Antibody replacements against an HPt domain-containing protein

Target, an HPt domain-containing protein from the TACK group: MSLVSKKETEEFLETLFRNRLTEAERILQQLTEKYPEDSRYLHALRGIYLSYVGEDKDSLLHTIYTNEIHRKNIRKIAEHFKTLEGLLGLNDRFFQAWQTVLSLVDKLPEPQKIKPQQTSYT

Starting antibody Fv (heavy chain HC and light chain LC, each numbered sequentially): VH: QVQLVQSGAEVKKPGASVKVSCKASGYTSSISQIHWVRQAPGQRLEWMGWIIPNLGATRYSQKFQDRVTITRDTSTTTAYMELSSLRSEDTAVYYCALGELLPDPQKNHIWGQGTMVTVSS VL: DIVMTQSPDSLAVSLGERATINCKSSQSLFYSKLQKNALAWYQQKPGQPPNLLIYWASTRESGVPDRFSGSGSGTDFTLTISSLQAEDVAVYYCHQYLNGTSTFGGGTKVEIK

In silico complex, binder last:
Amino acid sequence: MSLVSKKETEEFLETLFRNRLTEAERILQQLTEKYPEDSRYLHALRGIYLSYVGEDKDSLLHTIYTNEIHRKNIRKIAEHFKTLEGLLGLNDRFFQAWQTVLSLVDKLPEPQKIKPQQTSYT
Amino acid sequence: QVQLVQSGAEVKKPGASVKVSCKASGYTSSISQIHWVRQAPGQRLEWMGWIIPNLGATRYSQKFQDRVTITRDTSTTTAYMELSSLRSEDTAVYYCALGELLPDPQKNHIWGQGTMVTVSS
Amino acid sequence: DIVMTQSPDSLAVSLGERATINCKSSQSLFYSKLQKNALAWYQQKPGQPPNLLIYWASTRESGVPDRFSGSGSGTDFTLTISSLQAEDVAVYYCHQYLNGTSTFGGGTKVEIK
Repeated sequence: MSLVSKKETEEFLETLFRNRLTEAERILQQLTEKYPEDSRYLHALRGIYLSYVGEDKDSLLHTIYTNEIHRKNIRKIAEHFKTLEGLLGLNDRFFQAWQTVLSLVDKLPEPQKIKPQQTSYT
Repeated sequence: QVQLVQSGAEVKKPGASVKVSCKASGYTSSISQIHWVRQAPGQRLEWMGWIIPNLGATRYSQKFQDRVTITRDTSTTTAYMELSSLRSEDTAVYYCALGELLPDPQKNHIWGQGTMVTVSS
Repeated sequence: DIVMTQSPDSLAVSLGERATINCKSSQSLFYSKLQKNALAWYQQKPGQPPNLLIYWASTRESGVPDRFSGSGSGTDFTLTISSLQAEDVAVYYCHQYLNGTSTFGGGTKVEIK
């Protein structure tokens, strides 16, 4: 088995969103060692890890959970990326990782480091 | 209404590097793609690469891939293009252009004002 | 790499007359998932960045006058200005955006005859 699975992706994301950061990084390291041929997929997951830890407010991960437009349209965003993947040259494991992540949003716990913005904050 | 404001003109010597900034002002609620395109005096437009900052994804023109790095500041709305090992033929106006990937990546492309980079000895 | 070839290099047209600019790509620009061709046309005036006129070969961008139209498919594309106006004096570029890359044509300078 040469590719990261959806279940392994879900385990990583669940660990990350529960703020178990050391364990999440260990999972990424283990996946990197187990799947040396799947580097583009792991590049996407590592980017998600770093954006979560760094609280990157412009990342897609952050906006999914804080921007009402993106949150309401998660499935449309996923379908849009799938439709455009050949056009934008996104037809690789990096964007397949994002397709997998987007498909898991409804099953995952709410991320502890990412808080929805209150309307009274302006 | 989004506007792109680029850093000021630069004069460089051969062999140096240049880093041009592109700052978005105004609000965008979409997933964005930022392109870098240059135009030497009297020449055609040349695409250098793009970044999708929301995903950390980049792609580079084969011509420039060994010399160009496109990045962004995670704490601001600023993207950067750095071109190394400058030559006199790199003298050009460098543009950033922003497109929103939703609903259509080719619709409503917004261009920065351009940054003149002059490479001379 | 997809090569874009424009013709003519320059064109002089009387006010109110039709201007026709051709663009050829070295590969088909047809994108089957959308049933559209990944081809755009830009207008550029001196000292300004380009302005988008047409995308997907034939779709006019918002605010672009309807005298501008695009046609063609596959490898052969045309920009038509049905009744040339003084403000249409510019250089026009075709642009392909298939497979995550981008290539511009050499440009066509349009002038008043």

Nothing here is measured; all structures and outcomes are computed predictions.

HC Ala57 rests against target Phe94 and Phe95. Should HC p.Ala57Gly be a priority when choosing binders to make? Yes; predicted binding rises greatly, and this becomes the running best. Gly57 only grazes the target, but the HC Thr58 backbone gains hydrogen bonds to target Arg40 and His43, and HC Leu55 reaches target Phe94. Losing the methyl probably lets the loop settle closer.

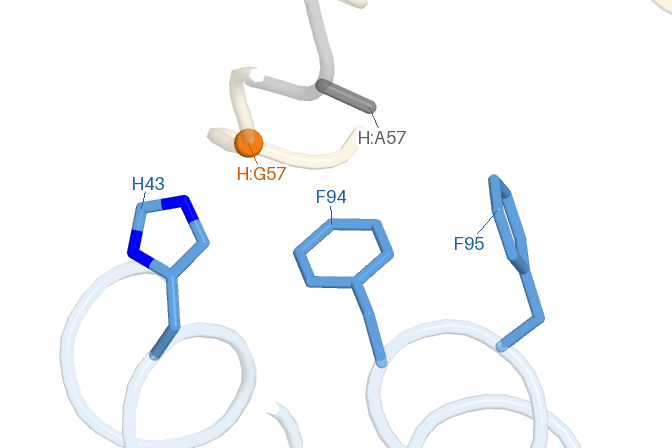
HC p.Ala57Gly (old side chain gray, new orange) with target His43, Phe94 and Phe95 (blue). The close-ups each come from a single predicted structure, whose polar contacts are dashed; the discussion ignores those that don't recur across predictions.

HC Gly57 skims target His43 and Phe94. How is binding affected by HC p.Gly57Tyr? Very negatively, in the prediction. The tyrosine meets target Leu90 and Phe94 and hydrogen-bonds to Asp92, but HC Trp50, Ile52 and Leu55 lose contacts with the target's phenylalanine pair. Its bulk likely displaces these neighbors.

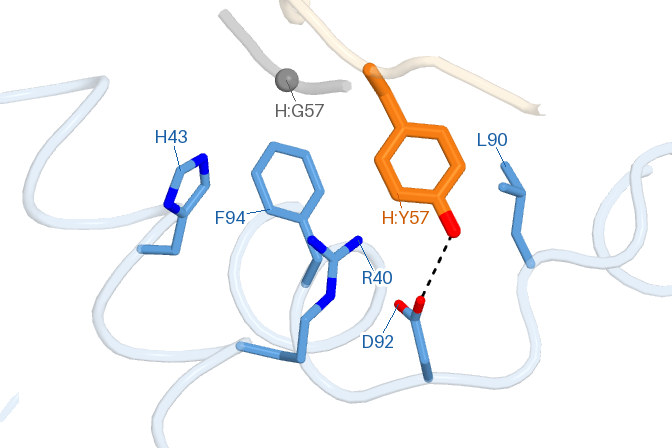
HC p.Gly57Tyr with target Leu90, Asp92 and Phe94.

HC Leu55 nestles among target Leu60, Phe81, Phe94 and Trp98. With HC p.Leu55Gly, is binding tightened or loosened? Greatly loosened, by the look of the model. The variant cannot be placed reliably, so its contacts are unknown, but glycine presumably leaves this hydrophobic pocket empty.

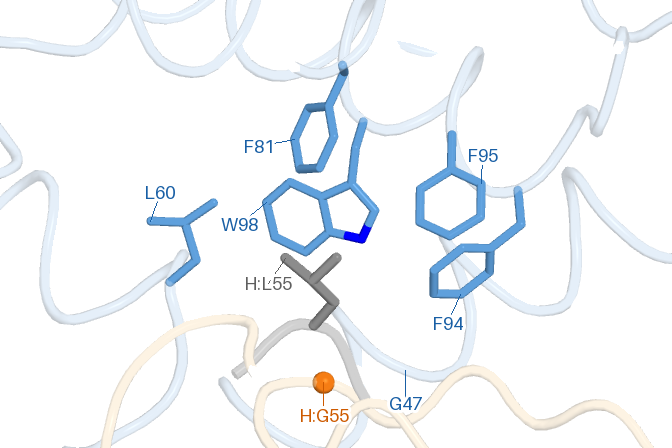
HC p.Leu55Gly, laid onto the earlier pose, with target Leu60, Phe81, Phe94 and Trp98.

LC Tyr31 hydrogen-bonds to the target backbone at Thr83, Glu85 and Gly86, LC Leu34 brushes that helix, and LC Gly100 bonds backbone to backbone with target Leu87. Should LC p.Tyr31Lys, p.Leu34Lys and p.Gly100Ser together take priority? No; predicted binding falls sharply. Lys31 and Ser100 make only glancing contacts, and Lys34 holds none. The lost hydrogen bonds may explain this, though no replacement is tested alone.

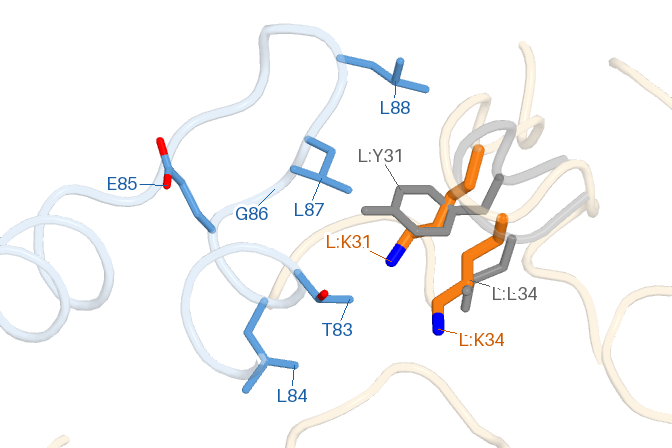
LC p.Tyr31Lys and p.Leu34Lys with target Thr83 through Leu88.

HC Leu101 leans on target Leu88. What does HC p.Leu101Arg do to binding? The predicted effect is negative. Arginine finds no steady partner, probably because its charge suits this hydrophobic spot poorly.

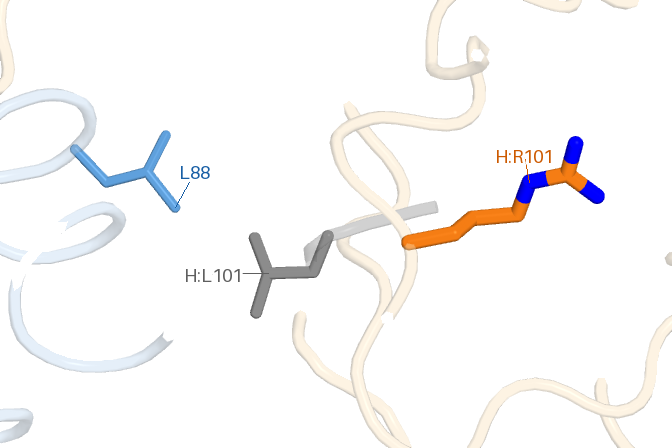
HC p.Leu101Arg with target Leu88.

HC Asn54 hydrogen-bonds to the target backbone at Asp58 and Leu60, HC Gly56 skims target His43, Gly47 and Phe94, and LC Tyr97 grazes target Leu87. Do HC p.Asn54Gln, HC p.Gly56Arg and LC p.Tyr97Leu tighten or loosen binding? They tighten it, as modelled, and all three join HC Gly57 in the running best. Gln54 keeps the Leu60 bond and trades Asp58 for contact with target Ser59, while Leu97 stays peripheral. Arg56 lies along target Gly47 and Leu50, hydrogen-bonds to Ser51 and forms a salt bridge with Asp56. Its length and charge plausibly help, but this trial cannot separate the three.

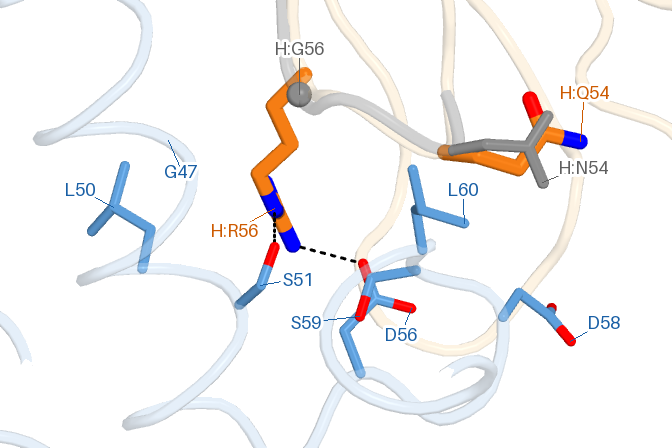
HC p.Gly56Arg and p.Asn54Gln with target Leu50, Ser51, Asp56, Ser59 and Leu60.

HC Ser29 brushes target His70, HC Gln106 brushes target Leu87, and HC Asn108 has no stable contact. Should HC p.Ser29Phe, p.Gln106Leu and p.Asn108Leu be prioritized? There is no particular reason; predicted binding is about unchanged, and the running best stays. Phe29 only skims target Asn67 and His70, and neither leucine engages, so the added hydrophobic surface seems to go unused.

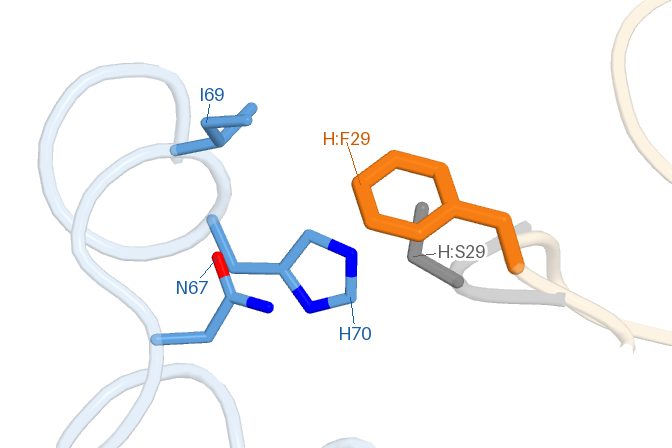
HC p.Ser29Phe with target Asn67, Ile69 and His70.

HC Gln54 meets target Ser59 and Leu60, LC Lys33 holds target Thr83 and the Lys82 backbone, and LC Gly100 bonds to target Leu87. How is binding affected by HC p.Gln54Asn, LC p.Lys33Glu and LC p.Gly100Leu? Very negatively, as computed. Asn54 regains target Asp58, but Glu33 and Leu100 lose their positions' hydrogen bonds. The LC replacements therefore look the likelier cause.

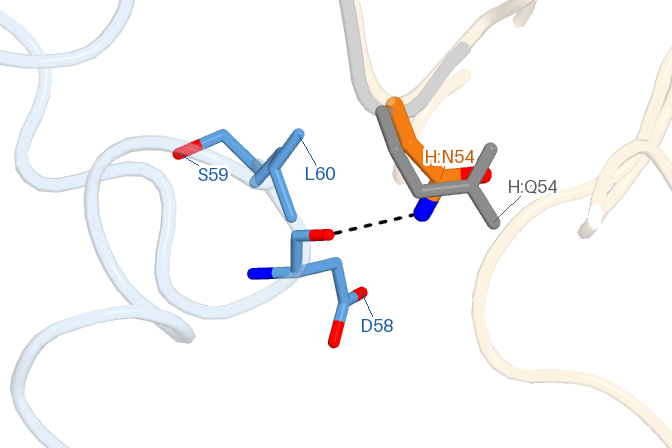
HC p.Gln54Asn with target Asp58, Ser59 and Leu60.

HC Gln33 only just reaches target Leu88. With HC p.Gln33Ala, is binding tightened or loosened? Loosened, the prediction suggests. Alanine makes no lasting contact, and LC Lys33 lets go of target Lys82 and Thr83. The glutamine's faint contact does not itself explain the drop.

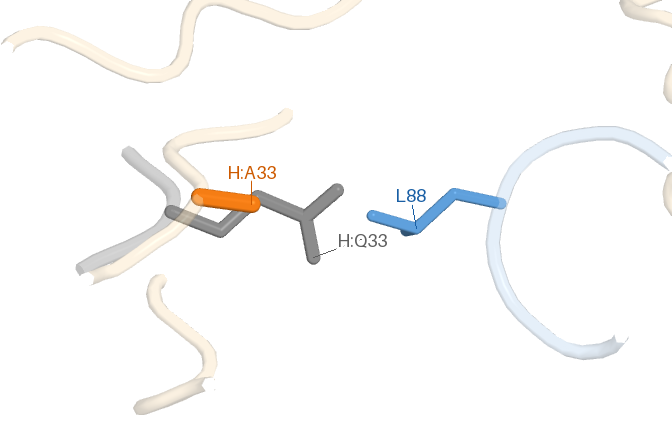
HC p.Gln33Ala with target Leu88.

HC Ser29 grazes target His70, HC Thr58 bonds to target Arg40 and His43, and LC Tyr31 now bonds to target Thr83 and Gly86. Do HC p.Ser29Arg, HC p.Thr58Ile and LC p.Tyr31Gly deserve priority? No; predicted binding falls. Arg29 and Gly31 have no steady partners, and Ile58 keeps the backbone bonds but lacks threonine's side-chain bond to His43. Losing either the tyrosine or the threonine could account for this.

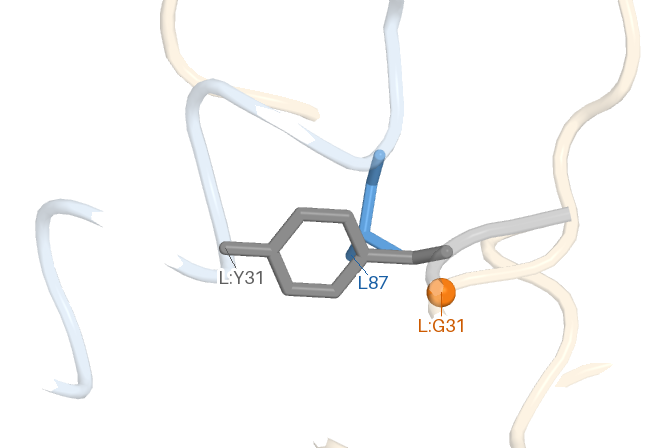
LC p.Tyr31Gly with target Leu87, the old binder laid onto the new pose.

HC Leu55 fills the target's aromatic pocket, while LC Tyr31 and Gly100 grip the helix end around target Leu87. How does binding respond to HC p.Leu55Gln, LC p.Tyr31Arg and LC p.Gly100Asp? Very negatively, in the model. Gln55 keeps the aromatic contacts but loses target Leu60, Arg31 makes only light contact, and Asp100 disengages. Burying a polar amide and losing hydrogen bonds may both contribute.

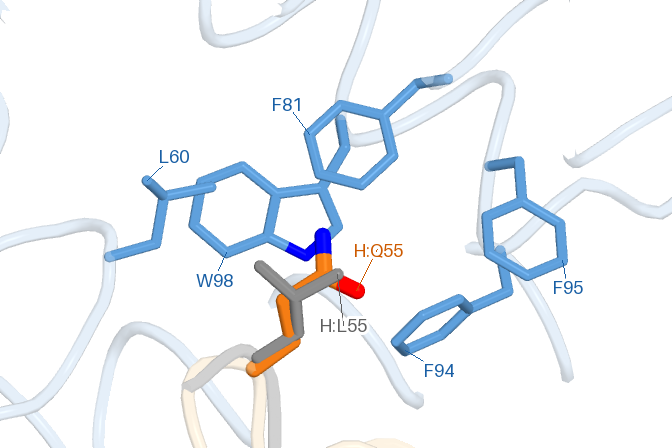
HC p.Leu55Gln with target Leu60, Phe81, Phe94 and Trp98.

HC Ile52 touches target Phe95, HC Gln54 touches target Ser59 and Leu60, and LC Tyr31 covers target Leu84, Gly86 and Leu87. Is binding tighter or looser with HC p.Ile52Val, HC p.Gln54Lys and LC p.Tyr31Thr? Looser, by prediction. Lys54 bonds to the target backbone at Asp58 and Leu60, but Val52 loses Phe95 and Thr31 scarcely meets the helix. Both shorter side chains may lack the necessary reach.

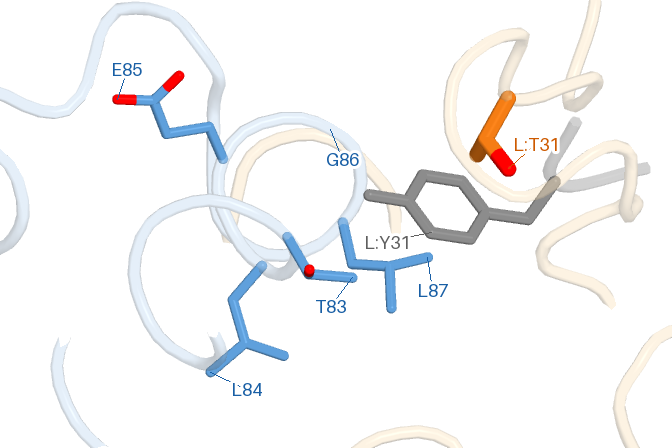
LC p.Tyr31Thr with target Thr83 through Leu87.

HC Leu101 contacts target His80 and Leu88, LC Tyr31 bonds to target Thr83 and Gly86, and LC Asn99 bonds to target Gly86, Leu87 and Leu90. Should HC p.Leu101Phe, LC p.Tyr31Glu and LC p.Asn99Gly be prioritized? No; expected binding falls. Phe101 adds packing against target Phe81, Leu84 and Phe95, but Glu31 and Gly99 keep none of those hydrogen bonds. Their loss may outweigh the extra packing.

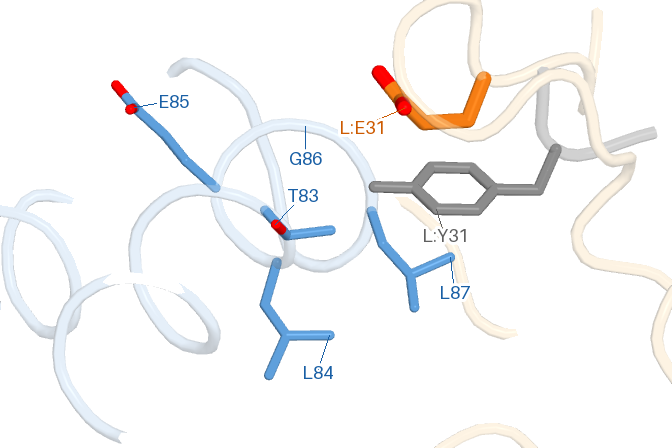
LC p.Tyr31Glu with target Thr83 through Leu87.

HC Arg59 forms a salt bridge with target Asp92, while LC Tyr31 and Asn99 hold the backbone around target Gly86. How is binding affected by HC p.Arg59Asp, LC p.Tyr31Trp and LC p.Asn99Thr? Very negatively, the model suggests. Asp59 touches target Arg40 but sits near the like charge of Asp92, and Trp31 and Thr99 lose the bonds to the backbone. Repulsion probably compounds that loss.

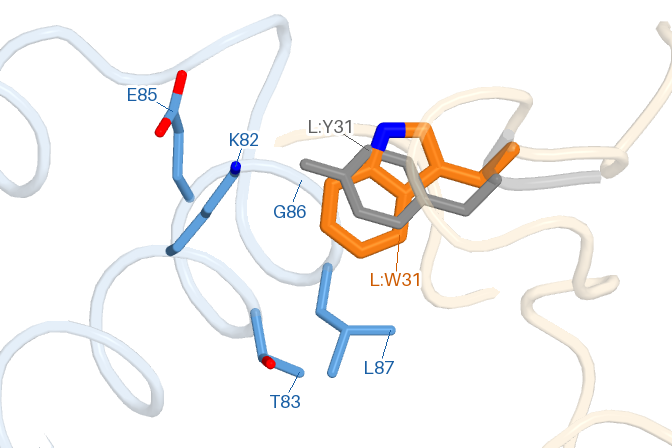
LC p.Tyr31Trp with target Thr83, Gly86 and Leu87, the old binder laid onto the new pose.

LC Gly100 pairs its backbone with that of target Leu87. Does LC p.Gly100Phe tighten or loosen binding? It loosens it, as predicted. The ring lies against target Leu88 and Gly89, but the backbone bond disappears, as with serine, leucine and aspartate here. That close approach seems to need glycine.

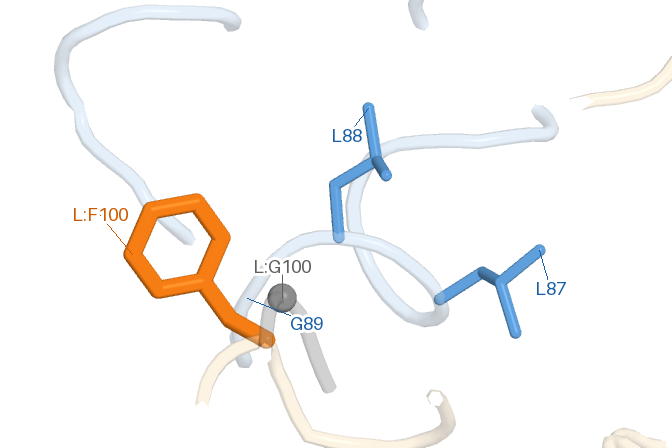
LC p.Gly100Phe with target Leu87, Leu88 and Gly89.

HC Leu101 rests on target Leu88 and now also bonds through its backbone to target His80. Should HC p.Leu101Arg take priority in this running best? No; predicted binding falls again. Both contacts vanish, reinforcing the inference that this site disfavors a charged side chain.

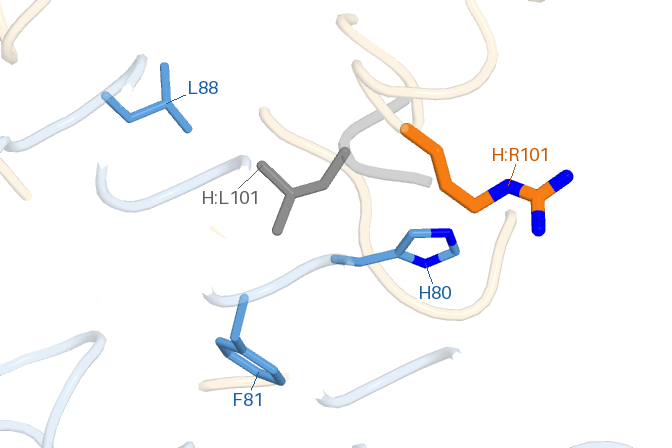
HC p.Leu101Arg with target His80, Phe81 and Leu88.

HC Gln54 meets target Ser59 and Leu60, HC Gly57 skims target His43 and Phe94, and LC Tyr31 bonds to target Thr83 and Gly86. How do HC p.Gln54Asn, HC p.Gly57Tyr and LC p.Tyr31Phe affect binding? Negatively, as modelled. Asn54 recovers target Asp58 and Tyr57 bonds to target Asp92, but HC Thr58 loses its backbone bonds to target Arg40 and His43. Phe31 still covers the helix but makes no hydrogen bonds. Crowding at HC position 57 and the missing LC hydroxyl are both plausible causes.

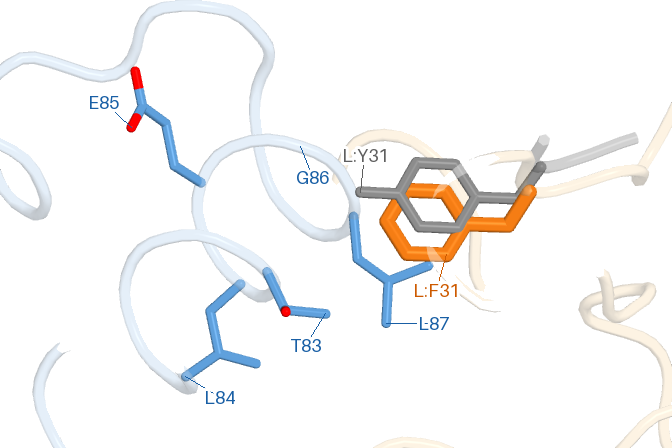
LC p.Tyr31Phe with target Thr83 through Leu87.

The best design overall, predicted to bind far better than the start, carries HC p.Asn54Gln, p.Gly56Arg and p.Ala57Gly with LC p.Tyr97Leu: VH: QVQLVQSGAEVKKPGASVKVSCKASGYTSSISQIHWVRQAPGQRLEWMGWIIPQLRGTRYSQKFQDRVTITRDTSTTTAYMELSSLRSEDTAVYYCALGELLPDPQKNHIWGQGTMVTVSS VL: DIVMTQSPDSLAVSLGERATINCKSSQSLFYSKLQKNALAWYQQKPGQPPNLLIYWASTRESGVPDRFSGSGSGTDFTLTISSLQAEDVAVYYCHQLLNGTSTFGGGTKVEIK

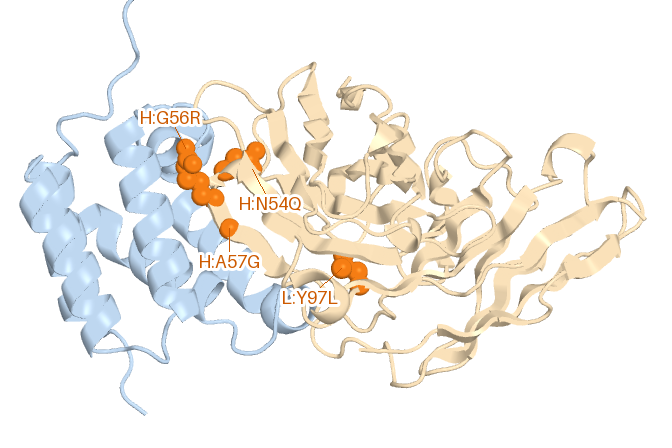
The final complex, with the target pale blue, the binder pale orange and side chains that differ from the start as orange spheres.

The predictions favor leucine at HC 55, in the pocket of target Leu60, Phe81, Phe94 and Trp98, and glycine at HC 57, which apparently lets HC Thr58 reach target Arg40 and His43. They also favor keeping HC Gln33 and the hydrophobic HC Leu101 beside target Leu88. With support only from combined replacements, they favor HC Ile52 against target Phe95, and arginines at HC 56 and 59 facing target Asp56 and Asp92.

Along target Lys82 to Leu90, the predictions favor hydrogen bonds to the backbone, supplied by LC Tyr31, Lys33, Asn99 and Gly100, although only the glycine is tested alone. They disfavor bulk at HC 57 or LC 100, an emptied pocket at HC 55, arginine at HC 101, and extra packing gained at the expense of those hydrogen bonds.